Shaping a minibinder against a phosphate-binding protein

How can a small protein grip a surface where greasy and charged groups sit side by side? Nonpolar groups favor burial, while charges resist losing their water unless they find a partner. That is the problem at this site on the phosphate ABC transporter substrate-binding protein from Thalassotalea. All structures and binding outcomes here are computed by a model, not measured.

Target sequence: MRNVKGLLILVLWLFAPLSWGQEDMVVVMSKGTPIQTLSKSEVIDIFMGKYTAFPNGELAIAVELSGEPEIRQLFYKKLINRSLASVNAYWARLKFSGRKRSVVDQDSVGEVIAYLEKNPLAIGYIPISSLNDSLKVVYRLNE

Starting binder, 78 residues: MSKMEKMMSLLHRLLKEGLITHDEYMEKLVKFYVEEGKVSEEEFKAIVRRKFPGYTNYQVDGFYVWFMEEVEEYLARQ

The two are predicted to dock like this:
């Protein structure tokens, strides 16, 4: 009896940090981009559709990680403290009223990375563990 | 065809013909939902999929969440 309960407690301890391992999120672009870094407000403006241009005047192509709802949820929670449901509702209202969302939807982190590598003005978000040498971090979401 | 789907079809025609605004569409749909009887989330989403065939699943989900926010707002003003 005690050994089974002890094992369950140990498993929960090992699983809990890994399952909720607050993986840092990074906002990334191709290393070929002329953009150096962005402020939080600039990232918010791009991903919430308030502005379609970077500070240098070039048009931004926001990449949405639509196929990874858990990563997408973490991104918007960290960026603007909103649930994924709230973000989806925001965009549904704008879409219904005729506002085009200028985003590219991707199903996976690998597809986001591939798109960013081909498009220097595309901007996306990924877990830091997925970062590679072809990408530049333009903003780091904090813990 | 359900009453909710018939109502959305009418509102689509009125909107396309410029007889109502997008705001009026949502206002009328919310009022109809509250006054004529609710449909399930599943049924509402099925109607949305049929009326907006280009919507992805998360866009259908977003539409429903937004609609229910408008319903809650309408009820709070009663």
């Amino acid at each position: 009896m005690r050994n089974v309960k002890g094992l369950l407690i140990l498993v929960l301890w090992l699983f809990a940090p890994l399952s909720w391992g607050q993986e840092d999120m990074v906002v990334v672009m191709s290393k070929g981009t002329p953009i150096q870094t962005l402020s939080k407000s600039e990232v918010i403006d791009i991903f919430m559709g308030k502005y379609t241009a970077f500070p240098n005047g070039e048009l931004a192509i926001a990449v949405e990680l639509s196929g990874e709802p858990e990563i997408r949820q973490l991104f918007y929670k960290k960026l603007i403290n909103r649930s994924l449901a709230s973000v989806n509702a925001y965009w549904a209202r704008l879409k219904f009223s005729g506002r085009k969302r200028s985003v590219v939807d991707q199903d996976s982190v690998g597809e986001v990375i591939a798109y960013l590598e081909k498009n220097p003005l595309a901007i996306g978000y990924i877990p830091i563990s997925s970062l590679n040498d072809s990408l530049k971090v333009v903003y780091r979401l904090n813990e | 065809m359900s009453k909710m789907e018939k109502m959305m079809s009418l509102l689509h025609r009125l909107l396309k013909e410029g007889l109502i605004t997008h705001d009026e569409y949502m206002e009328k749909l919310v009022k109809f939902y509250v006054e004529e009887g609710k449909v399930s989330e599943e049924e509402f989403k099925a109607i949305v999929r049929r009326k907006f065939p280009g919507y992805t699943n998360y866009q259908v989900d977003g539409f429903y969440v937004w609609f229910m926010e408008e319903v809650e707002e309408y009820l709070a003003r009663q």

The site centers on a helical stretch of the target from A85 to S97, flanked by E64, S66, R72 and D105. At the start, binder residues H22, Y25, F52, F63 and W66 gather around target F96. Binder Y55 and Q59 meet target K95, and binder Y58 reaches target S66 and D105. Each variant is built from the best design so far and compared with it, and all changes are in the binder.

Problem: What do H22T in helix 2 and Y58W and E69D in helix 4 do together?

Solution: Predicted affinity decreases, so none is kept. T22 stays against target F96 and S97 but lacks the histidine's hydrogen bond to the F96 backbone. W58 shifts to target N88 and W91, giving up S66 and the hydrogen bond to D105. D69 loses a faint touch on target A89. The missing hydrogen bonds are plausible causes.

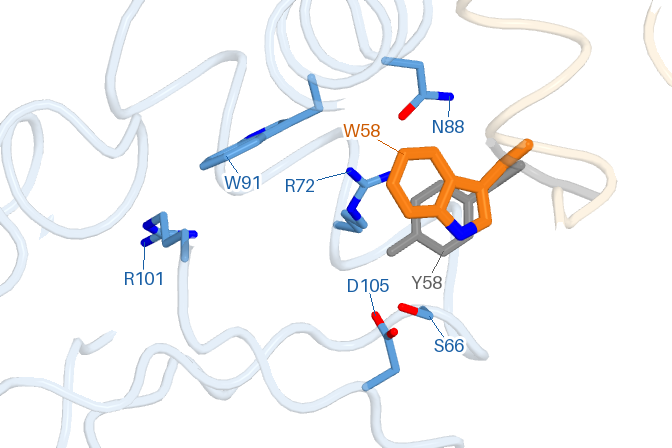
Y58W near target S66, N88, W91 and D105, with the old side chain gray, the new one orange and target residues blue. Only one of the repeated predictions is pictured each time, with dashes for its possible hydrogen bonds; some don't hold up in repeat predictions, and the text doesn't count them.

Problem: What happens with Y55R, in the loop before helix 4?

Solution: The variant ranks far worse and is dropped. The model can no longer place the binder reliably. The tyrosine lies against target K95, so arginine probably trades a useful ring for repulsion between positive charges.

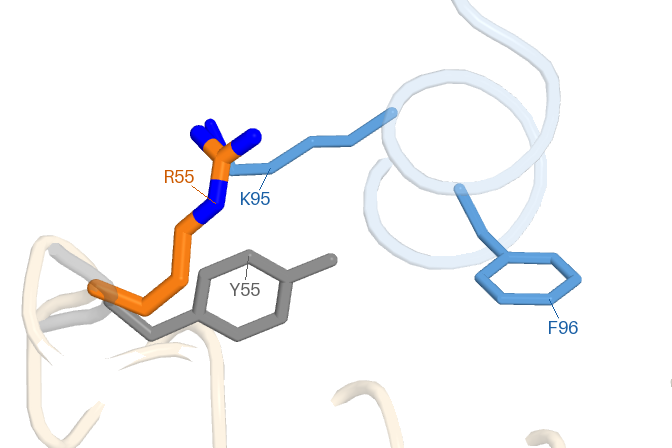
Y55R overlaid on the earlier pose, with target K95 and F96.

Problem: How does Y25W in helix 2 fare alongside Y55F?

Solution: Predicted affinity is lower, and the starting design stays. The new rings keep the old partners, target F96 for W25 and K95 for F55. Binder L15 also reaches target F96, and binder F63 reaches A92. These contacts do not explain the decline.

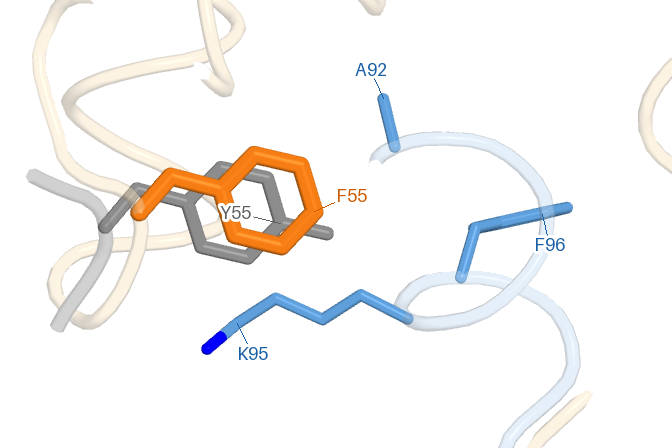
Y55F with target A92, K95 and F96.

Problem: What follows from H22Y combined with F63M and W66E in helix 4?

Solution: Predicted binding is greatly reduced, and the changes are discarded. No trustworthy arrangement of the complex emerges. All the original residues touch target F96, and W66 also covers A89, A92 and R93. A carboxylate likely suits that largely nonpolar patch poorly, though its share of the loss is unknown.

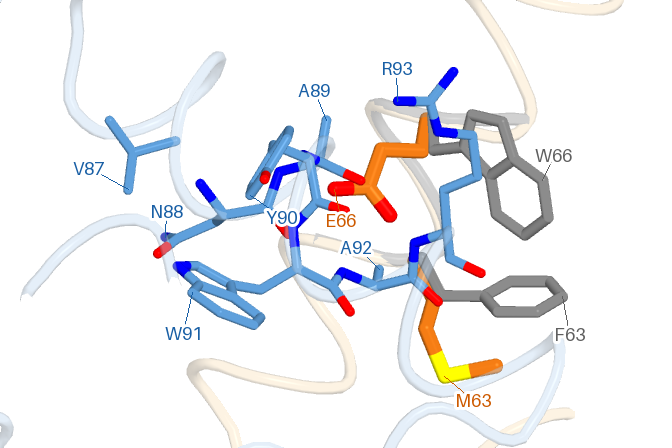
W66E and F63M overlaid on the earlier pose, near target A89, A92 and R93.

Problem: What is the effect of T56H in the loop?

Solution: Predicted affinity increases, and H56 is carried forward. Threonine has no lasting contact with the target, whereas the larger imidazole reaches S66. Binder Y58 adds target R72 and N88, while binder V65 leaves A85. The histidine appears to extend the interface along this polar flank.

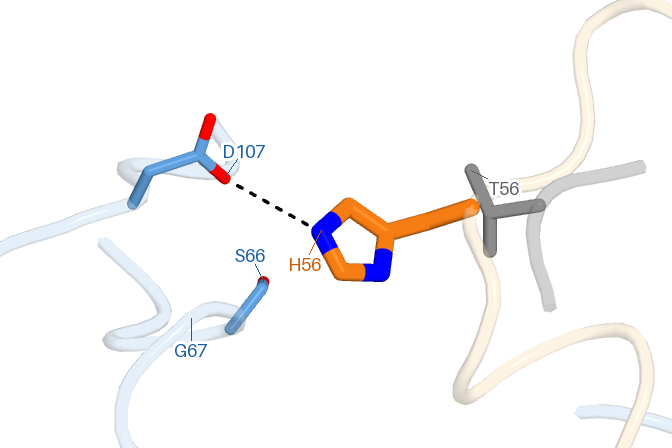
T56H with target S66, G67 and D107.

Problem: What about Y25W with G54D in the loop and Q59L in helix 4?

Solution: This variant ranks better and becomes the best design so far. L59 keeps glutamine's contact with target K95 and adds W91, a natural partner for a nonpolar side chain. W25 remains on target F96, and position 54 makes no persistent contact before or after. Binder Y55 gains F96 as binder H22 and W66 lose it, and the H22 hydrogen bond moves to the target S97 backbone. Leucine is a plausible contributor, but the credit cannot be divided.

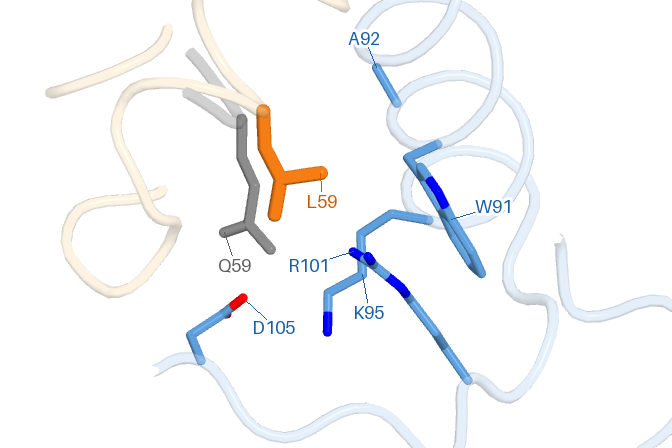
Q59L with target W91, A92 and K95.

Problem: What results from F52W in the loop plus W66K?

Solution: Predicted affinity is far lower, so both are set aside. The binder's placement becomes uncertain. F52 rests on target F96, where a larger ring might crowd its neighbors. W66 covers target A89, A92 and R93, where lysine would remove a broad nonpolar face and put like charges together.

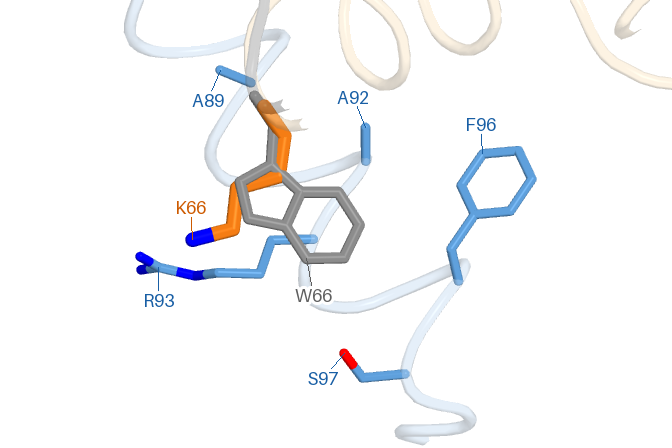
W66K overlaid on the earlier pose, with target A89, A92, R93 and F96.

Problem: How do Y58D and V65I, both in helix 4, affect the design?

Solution: The pair is predicted to be deleterious and is not retained. Y58 spans target S66, R72, N88 and D105, but the short aspartate only grazes R72 and N88, and the D105 hydrogen bond disappears. I65 adds target A85 to A89. Binder H56 leaves S66, and contacts around F96 reshuffle. Losing the tyrosine's reach probably outweighs any gain.

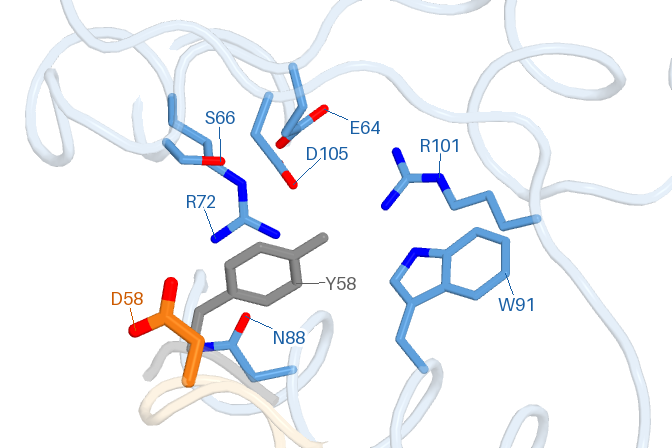
Y58D with target S66, R72, N88 and D105.

Problem: What comes of H12N in helix 1 together with Y55F?

Solution: Predicted binding is improved, and both changes are carried forward. Position 12 stays clear of the target, and F55 keeps the tyrosine's partners, K95 and F96. Binder L15 and H22 now touch F96, and the H22 hydrogen bond returns from S97 to the F96 backbone. Removing a hydroxyl may ease burial here. However, Y55F also appears in an earlier variant that ranks worse, so any benefit may depend on the surrounding sequence.

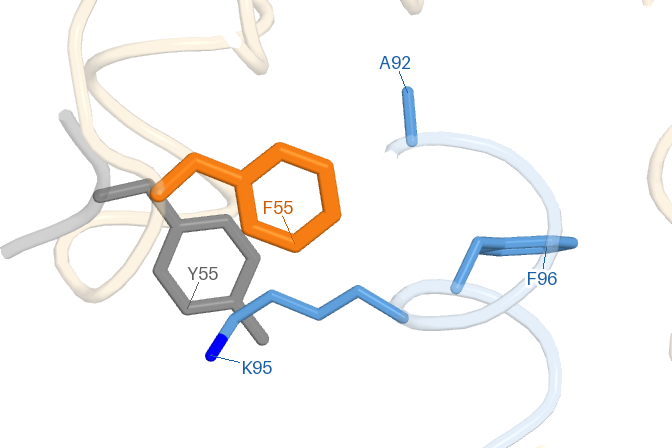
Y55F with target A92, K95 and F96.

Problem: What if F55Y and L59Q restore the starting residues at those positions?

Solution: Predicted affinity decreases sharply, so F55 and L59 stay. Y55 loses target F96, and Q59 loses W91 and A92, leaving both on K95 alone. Binder W66 picks up A92. In this setting, the added polar groups seem to cost useful nonpolar contact without forming a bond in return.

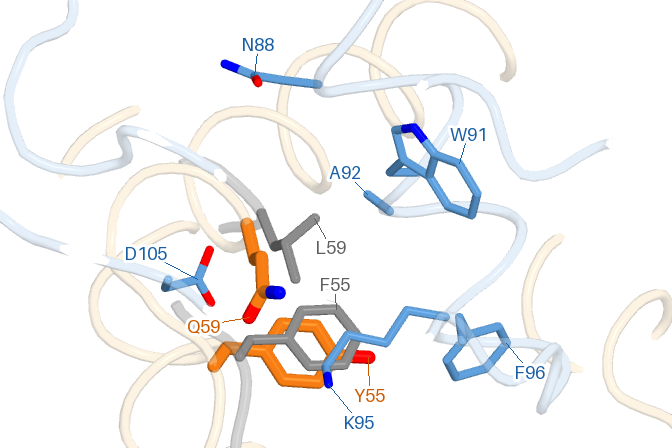
L59Q and F55Y with target W91, A92, K95 and F96.

Problem: What does L59D do by itself?

Solution: It is predicted to be about neutral, and leucine is retained. Aspartate gives up target W91 and A92 but forms a salt bridge with K95. Binder D54, which bridges to K95 in the best design so far, switches to a backbone hydrogen bond with it. Binder Y58 trades N88 for E64. Charge pairing apparently can substitute for nonpolar contact at position 59.

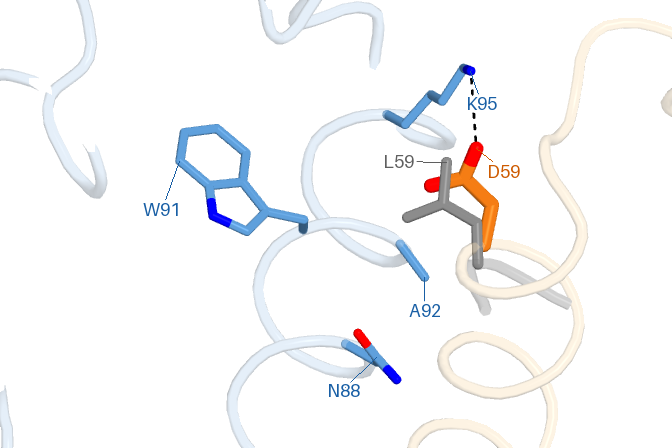
L59D with target W91, A92 and K95.

Problem: How does the design respond to G62L in helix 4?

Solution: It ranks much worse, and glycine stays. The model finds no dependable binding geometry. G62 lightly brushes target N88, A89 and A92, so leucine probably wedges into a space too tight for it.

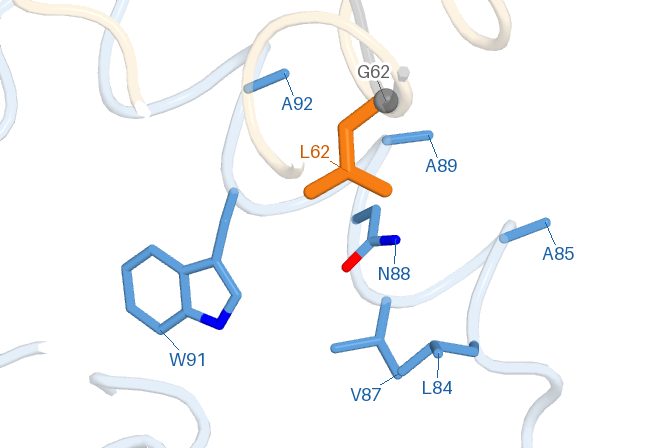
G62L overlaid on the earlier pose, with target N88, A89 and A92.

Problem: What is the outcome of F55V with W66V?

Solution: Predicted affinity is lower, and neither is kept. V55 holds target F96 but loses K95, while V66 keeps R93 and exchanges F96 for A89. Binder L15 and H22 also leave F96. New salt bridges from binder E69 and E70 to target R93 apparently cannot make up for the thinner cover around F96.

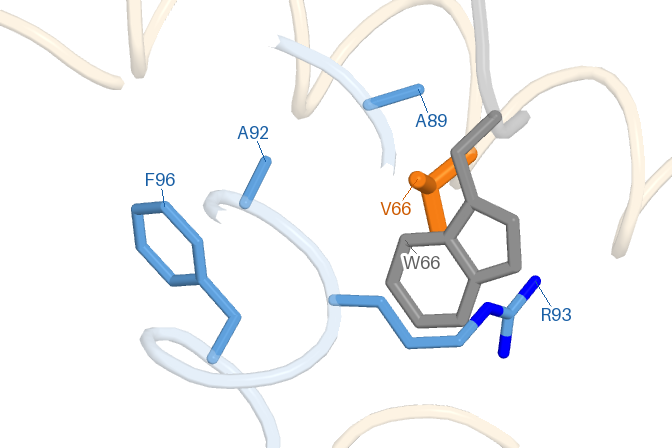
W66V with target A89, A92, R93 and F96.

Problem: How does Y58D fare when paired with W66Y?

Solution: Predicted binding is reduced, so the best design so far stands. D58 forms a salt bridge with target R72 but loses S66, N88 and D105, and binder H56 also leaves D105. Y66 keeps target R93 and touches A89 instead of F96. Either loss could matter, and the charge pair does not rescue the variant.

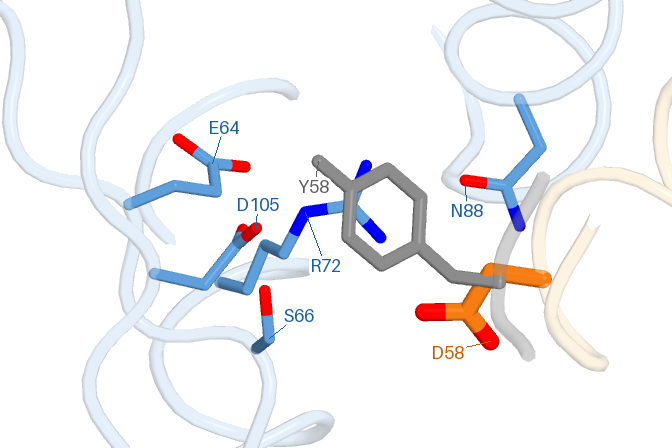
Y58D with target S66, R72, N88 and D105.

Problem: What do W25Y, F55W and H56T do in combination?

Solution: Predicted binding is essentially unchanged, and they are not adopted. Y25 still meets target F96, and W55 still meets K95 and F96. T56 loses target S66 and only skims D105. Binder D54 loses its salt bridge, while binder Y58 gains E64. The aromatic positions seem flexible, though gains and losses may cancel.

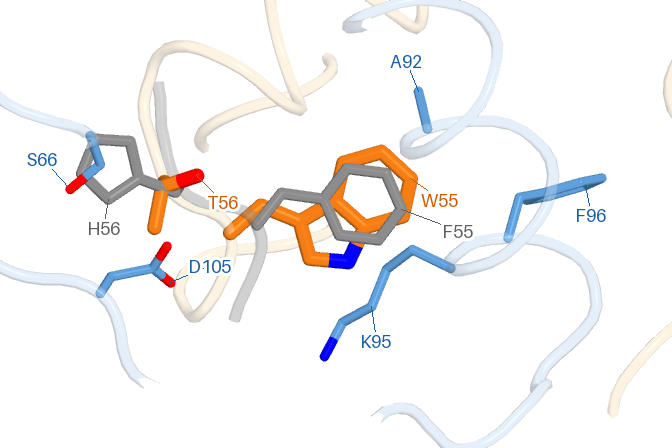
F55W and H56T with target S66, K95, F96 and D105.

Problem: What happens with L15W in helix 1 and F63L?

Solution: The variant ranks worse and is left behind. Both positions still touch target F96, and binder V65 gains A85. However, the H22 hydrogen bond, the D54 salt bridge and the contact of Y58 with target N88 vanish. Redistributing bulk around F96 may shift how the binder sits.

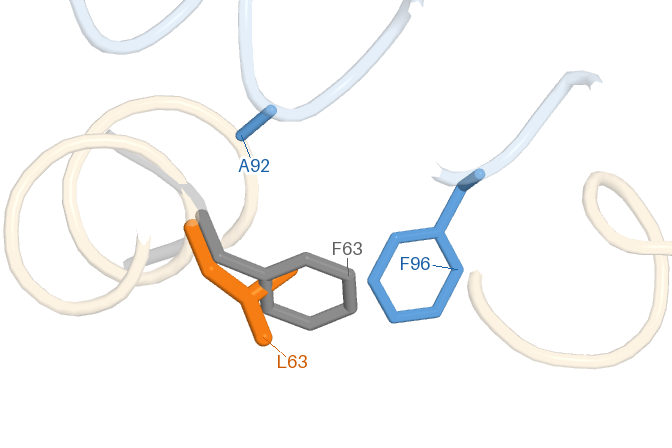
F63L with target A92 and F96.

Problem: What is the effect of D54Y with Y58N?

Solution: Predicted affinity decreases, so both are rejected. Y54 lies against target K95 but cannot replace the salt bridge. N58 hydrogen-bonds to the target S66 backbone while losing R72, N88 and D105, and binder L59 leaves A92. Lost charge pairing and shorter reach could both contribute.

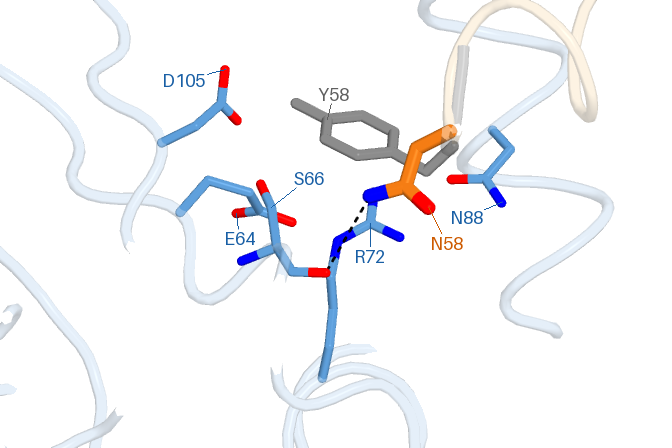
Y58N with target S66, R72, N88 and D105.

The best design overall carries H12N, Y25W, G54D, Y55F, T56H and Q59L. It ranks far better than the start, and its interface is predicted with confidence.

Final sequence: MSKMEKMMSLLNRLLKEGLITHDEWMEKLVKFYVEEGKVSEEEFKAIVRRKFPDFHNYLVDGFYVWFMEEVEEYLARQ

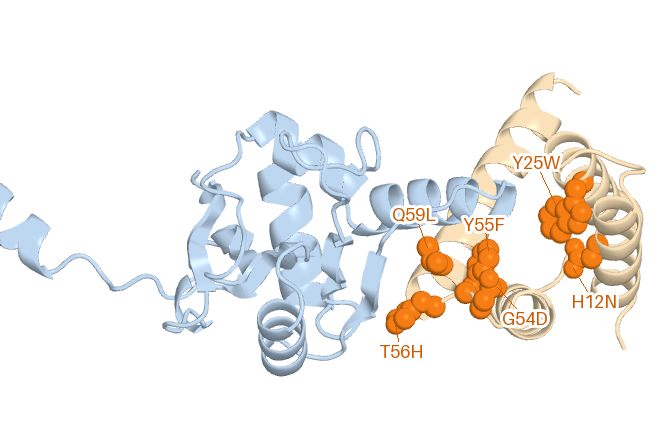
The final complex, with the target pale blue, the binder pale orange and side chains that differ from the start as orange spheres.

What does this target want? The predictions favor a nonpolar, mostly aromatic enclosure for target F96, built from binder L15, W25, F52, F55, F63 and W66, with H22 hydrogen-bonding to its backbone. Beside target K95, they favor a ring at binder position 55, an acid at 54, and either leucine or aspartate at 59. On the polar flank, they favor Y58, which spans target S66 to D105 and hydrogen-bonds to the latter, with H56 alongside.

The clearest things to avoid are a positive charge at binder position 55 and bulk at 62, each strongly deleterious on its own in the predictions. Every variant replacing Y58 or W66 also ranks worse, though always with other changes present. A new salt bridge can offset lost nonpolar contact at position 59, but none is predicted to make up for the loss of those large rings.